Q: How can a small protein grip a site that mixes exposed strand backbone, greasy side chains and charged groups? The target is an FHA domain-containing protein from Russulales.

Target sequence: MMMGMVSVTTVNFVATKESAPFENKYMLLRNNAVLLGRQQATNSAAPVNGIFSLGSQKASDDVPVNVAHAEMYMDNGQVFIKDLGSRYGTWVDGVRIQRPTLLRDGSIVELGVPIQRSANTPATLEDEFLRPVSGVITIVK

Starting binder: MKIELLENEFFNIVRIRVKDEEYDEALAFSHRFARENGALSFDEYPEYDENGDIKYIYFDIYFEKPNQ

The two are predicted to dock like this:
Amino acid sequence: MMMGMVSVTTVNFVATKESAPFENKYMLLRNNAVLLGRQQATNSAAPVNGIFSLGSQKASDDVPVNVAHAEMYMDNGQVFIKDLGSRYGTWVDGVRIQRPTLLRDGSIVELGVPIQRSANTPATLEDEFLRPVSGVITIVK
Amino acid sequence: MKIELLENEFFNIVRIRVKDEEYDEALAFSHRFARENGALSFDEYPEYDENGDIKYIYFDIYFEKPNQ
Repeated sequence: MMMGMVSVTTVNFVATKESAPFENKYMLLRNNAVLLGRQQATNSAAPVNGIFSLGSQKASDDVPVNVAHAEMYMDNGQVFIKDLGSRYGTWVDGVRIQRPTLLRDGSIVELGVPIQRSANTPATLEDEFLRPVSGVITIVK
Repeated sequence: MKIELLENEFFNIVRIRVKDEEYDEALAFSHRFARENGALSFDEYPEYDENGDIKYIYFDIYFEKPNQ
């Protein structure tokens, strides 16, 4: 173990062009898991850590990303992601994960899949938010 | 580089404003500052001028408030 690396790893998450839009996120992983998910209107805090502002307001809305979609955590110096029972899945390098999955530099993580409008899709939601959250992972130790 | 202290209901925020040519230095500083001071995360936000060129880049570094 190198000095100065104890329990602090930063995960950079940069949107792919196929993603719903979001600004680059730099998530600090310590001893706690980081929730990945969609912000709700009832949460007035700025979207921080793994929370994305994606235009949807209600938990019942049929959109690609759940409020509690996935979580990212450290185990034995490695970064893992697990799905939290999301409707449309969590995907690593194009493969839907079924169990906690190791992430590496260059991994592409997708929360959800592209969906079509339905009766449960907010009428005012822009089409770009019917895309998954898709980003490239960089792990900084 | 300009550093501002901001806050909202839930977070204390250190905002770093730089020109585009200072991007790498500001990103490295943000990583180091966030790690050394127990931040939750940080985000970057570009500000564009009227020609679509980057005017400033902001790094917002988020901290829990002491009473949270």

A: It must replace the water around polar groups with hydrogen bonds while covering the nonpolar ones. The structures and binding outcomes here are all predictions, with no experiments behind them.

Q: Round one makes binder substitutions F10L and R35L. F10 rests on target S44 and A45; helix residue R35 hydrogen-bonds to the backbone of target V8 and V140. Would predicted binding stay the same?

A: Yes, roughly, so neither is kept. L10 still touches A45, and L35 lies against target V8 and L28. Nonpolar contact may offset the lost hydrogen bonds.

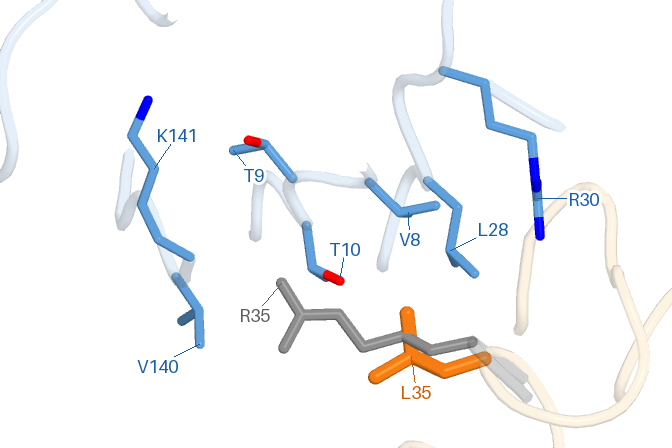
R35L near target V8, L28 and V140, with old side chains gray, new ones orange and target residues blue. In every panel, a dashed line is a polar contact in that particular model; the text goes by what most predictions agree on, which may be fewer bonds.

Q: Are E9D and F42S harmful or helpful? E9 grazes target S44, while F42, in the binder's third strand, pairs with target Y26's backbone and covers Y26 and L28.

A: Harmful, by prediction, and no reliable binding arrangement emerges. Serine probably leaves that hydrophobic patch uncovered, though E9D may contribute.

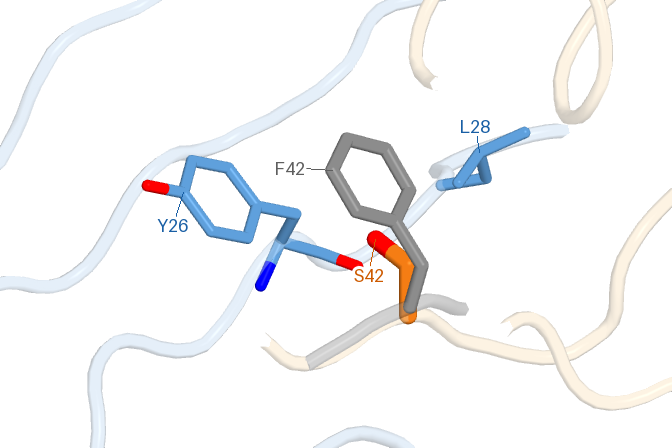
F42S overlaid beside target Y26 and L28.

Q: Does R35L with F42V, at those same helix and strand contacts, improve complementarity?

A: No, predicted binding worsens, with no dependable placement. Since R35L was tolerated earlier, suspicion falls on valine replacing the ring.

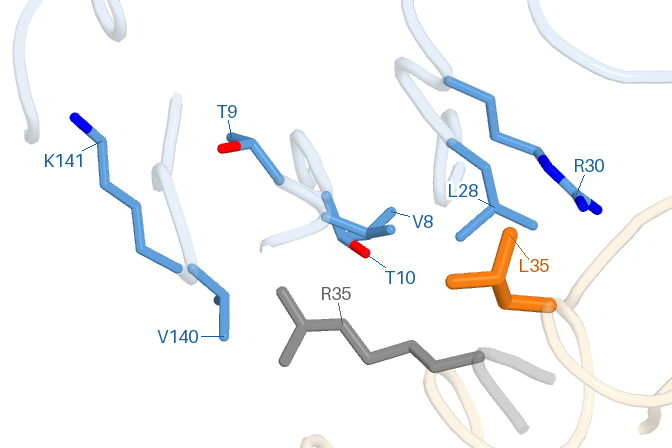
R35L near target V8, T10 and V140.

Q: L27 leans on target Y26, and L40 pairs with target L28's backbone. With L27F and L40M, would binding hold steady?

A: Yes, it is predicted to be about equal, and the starting design stays. Both replacements preserve those contacts, plausibly because both remain hydrophobic.

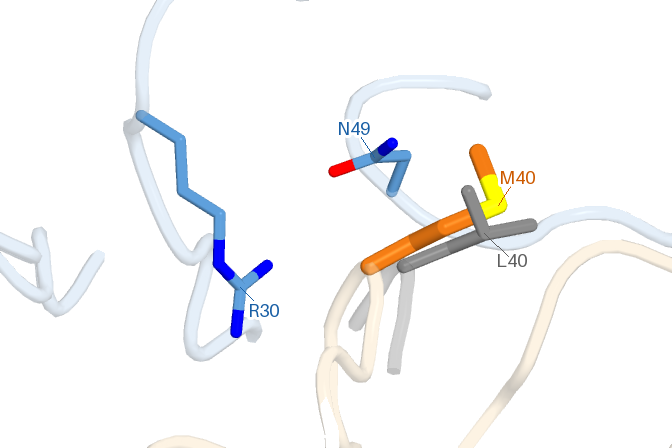
L40M beside target R30 and N49.

Q: Do D43V and E44D hurt or help? D43 forms a salt bridge with target K25, and E44 hydrogen-bonds to target N24 and Y26.

A: They help greatly in the prediction, giving the best design so far. V43 lies against target E23 and K25. D44 keeps both hydrogen bonds and adds backbone pairing with N24, while binder Y23 bonds to Y26. Strand-favoring valine and a shorter acid may let the strands close up.

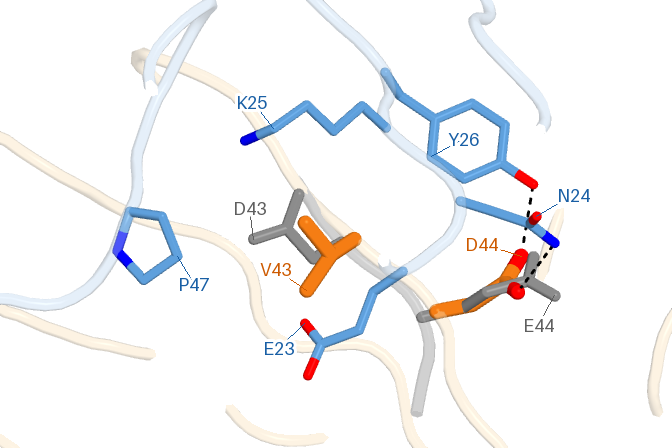
D43V and E44D beside target E23, N24, K25 and Y26.

Q: Do F42M and Y45V improve the fit? F42 sits on target Y26, and binder Y45 on target E23.

A: No, predicted binding falls sharply, and the binder finds no convincing position. Losing two broad rings probably removes support along the strand.

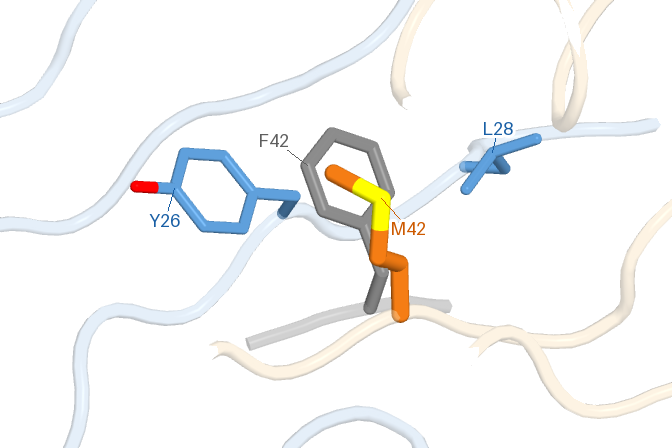
F42M beside target Y26 and L28.

Q: L27 touches target Y26, and Y62, in the fourth strand, touches target A46 and V48. Would L27I and Y62M leave binding unchanged?

A: No, a large decrease is predicted. I27 still meets Y26, but binder H31 leaves it, and M62 makes no lasting contact. Flexible methionine may be a poor stand-in for a ring.

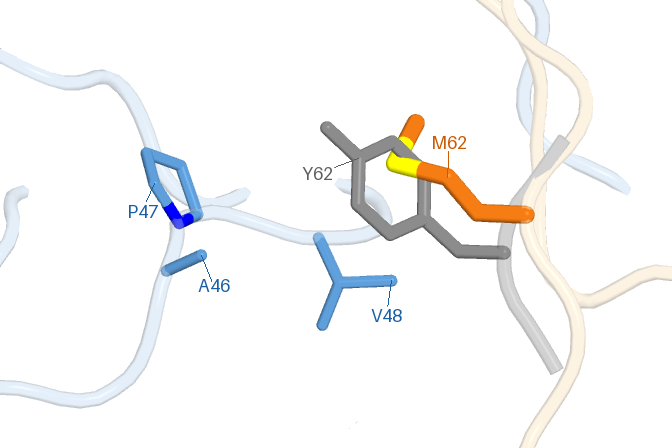
Y62M beside target A46 and V48.

Q: Are R35K, A39V and L40D harmful or helpful? R35 bonds to target V8, T10, V140 and K141, A39's backbone bonds to target R30, and L40 now just brushes target L28 and N49.

A: Very harmful, as modelled. The binder sits differently, and none of the three holds a contact. Lysine offers fewer hydrogen bonds than arginine, and aspartate is costly to bury, so either could matter.

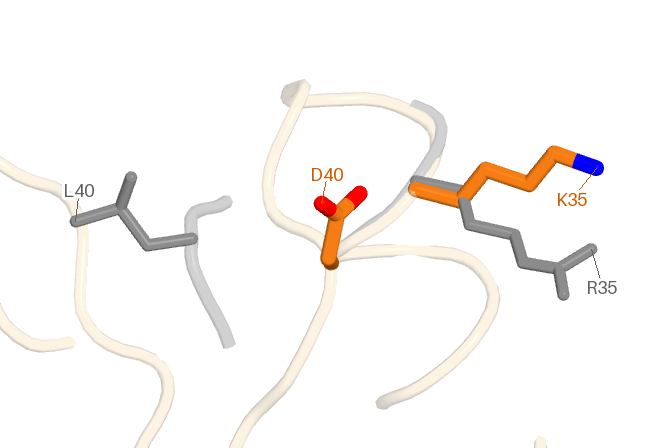
R35K and L40D, with no target residue close enough to draw.

Q: Do D44E, E50K and P66I improve complementarity? D44 engages target N24 and Y26; the other two are loop residues without stable contacts.

A: No, predicted binding is much worse. E44 keeps its side-chain bonds but loses backbone pairing with N24; binder Y23 and V43 also lose contacts. This suggests the acid's length matters, although the loop changes could act indirectly.

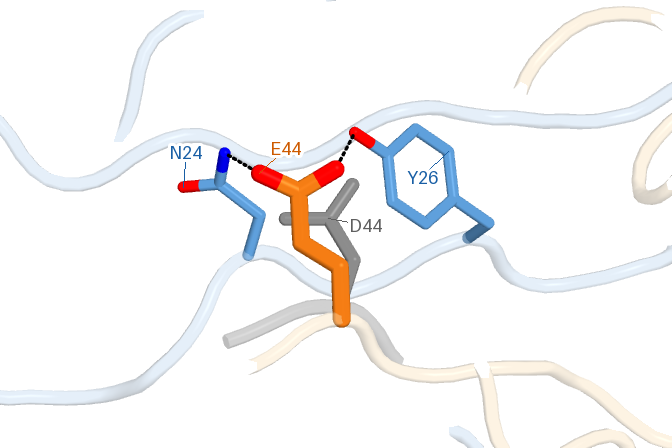
D44E beside target N24 and Y26.

Q: F42 covers target Y26, and V43 covers target E23 and K25. Would binding stay level with F42Y and V43A?

A: No, it is expected to drop steeply, with no trustworthy complex. The added hydroxyl may not fit, or alanine may support the strand poorly.

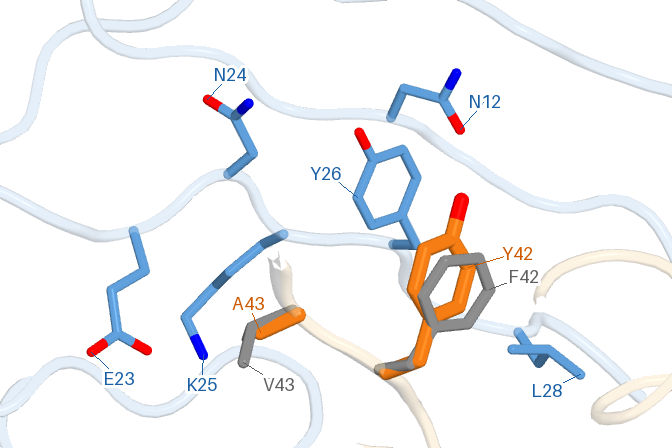
F42Y and V43A overlaid beside target E23, K25, Y26 and L28.

Q: Do L40T and Y62F hurt or help? L40 skims target L28 and N49, and Y62 rests on target A46 and V48.

A: They hurt badly in the prediction. The binder shifts, putting T40 on target Y26 and F62 on target T10 and Y26. These contacts don't reveal which substitution drives the move.

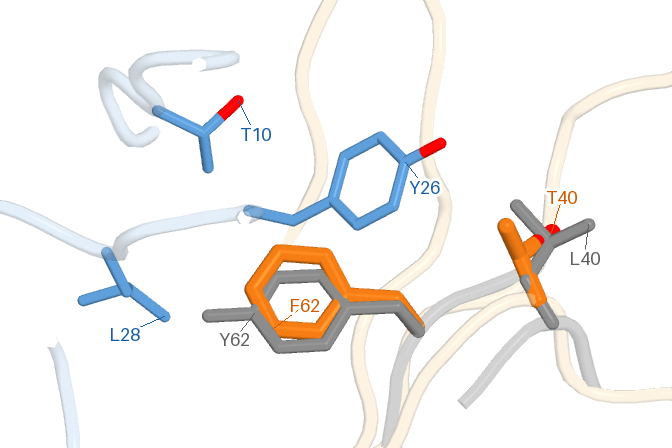
L40T and Y62F near target T10, Y26 and L28.

Q: Do E4T, N8D and F11Y improve the fit? E4 makes no regular contact, N8 grazes target A46, and F11 touches target V48.

A: Yes, predicted binding improves, and all three enter the best design so far. Y11 spans target A45, A46 and V48, while T4 and D8 add no contacts. Wider coverage of that loop is the likeliest reason.

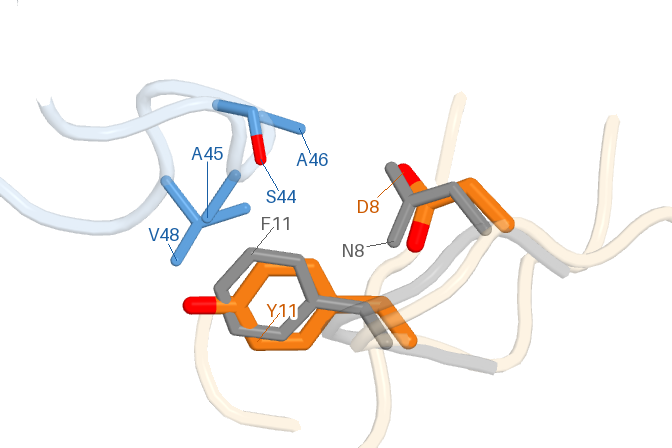
F11Y and N8D beside target A45, A46 and V48.

Q: Would L27H, L40V and V43I leave binding as it is? L27 meets target Y26, L40 pairs with target L28 and touches target V48, and V43 meets target K25.

A: No, a large loss is predicted, without a credible arrangement. Polar histidine or shorter valine could disrupt hydrophobic packing, but the cause is unresolved.

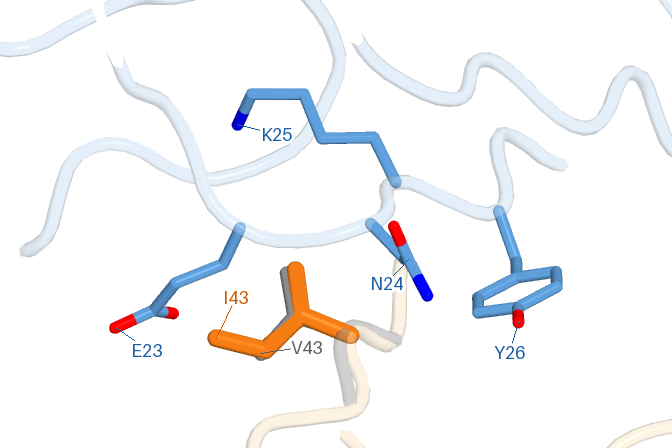
V43I overlaid beside target E23, N24 and K25.

Q: Are G38H and L40N harmful or helpful? G38 lies at the fringe of target R30, and L40 holds target L28 and V48.

A: Harmful, the prediction says. H38 gains nothing, and N40 only brushes target L28 and N49, losing the backbone pairing. A polar side chain may seat this strand less well.

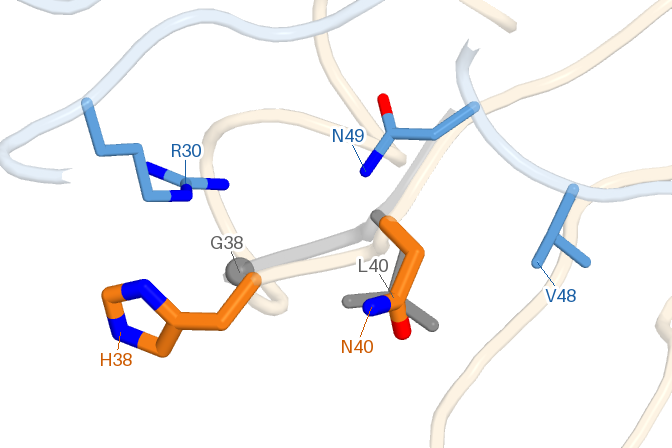
G38H and L40N near target R30, V48 and N49.

Q: Do Y11H and S41T improve complementarity? Y11 covers target A45, A46 and V48, and S41 bonds to target N49's backbone.

A: No, predicted binding worsens greatly. H11 reaches only V48, and T41 bonds to target Y26's backbone instead. Reduced loop coverage and the redirected hydroxyl could both contribute.

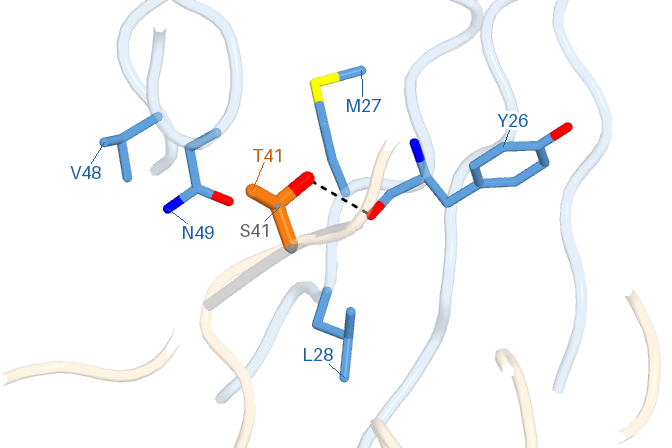
S41T beside target Y26, V48 and N49.

Q: F10 touches target A45, and Y62 touches target A46 and V48. With F10A and Y62H, would binding remain the same?

A: No, it is predicted to increase, and both are kept. A10 hardly reaches A45 and H62 retains V48, while binder E9 gains hydrogen bonds to target S44 and A45. Less bulk may let the binder's loop settle closer.

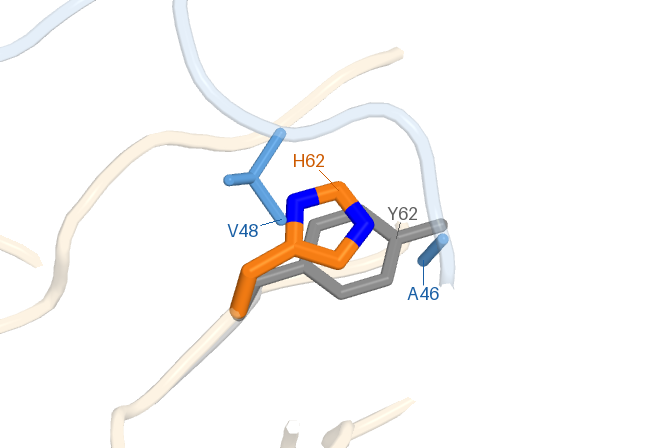
Y62H beside target A46 and V48.

Q: Which design comes out best overall?

A: That one, carrying E4T, N8D, F10A, F11Y, D43V, E44D and Y62H. Its interface is modelled with confidence, and its predicted binding far exceeds the starting design's.

Final binder: MKITLLEDEAYNIVRIRVKDEEYDEALAFSHRFARENGALSFVDYPEYDENGDIKYIYFDIHFEKPNQ

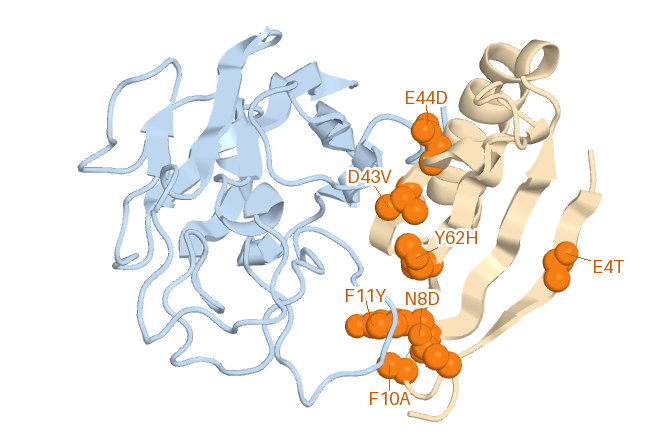
The final complex, with target pale blue, binder pale orange and changed side chains as orange spheres.

Q: What does this target want from a binder?

A: The predictions favor a strand paired with target N24, Y26 and L28: long and nonpolar at binder position 40, a small hydroxyl at 41, phenylalanine at 42, valine at 43 and aspartate at 44. On the binder's helix, they favor a hydrophobic residue at 27 against Y26 and arginine at 35 for backbone bonds, though leucine was tolerated there once.

Against the target's S44 to V48 loop, they favor binder E9, a small residue at 10, Y11 and a ring with a polar group at 62. They argue against replacing F42, lengthening D44, or putting short or polar residues at 40. Because substitutions always came in groups, each single-position preference remains an inference.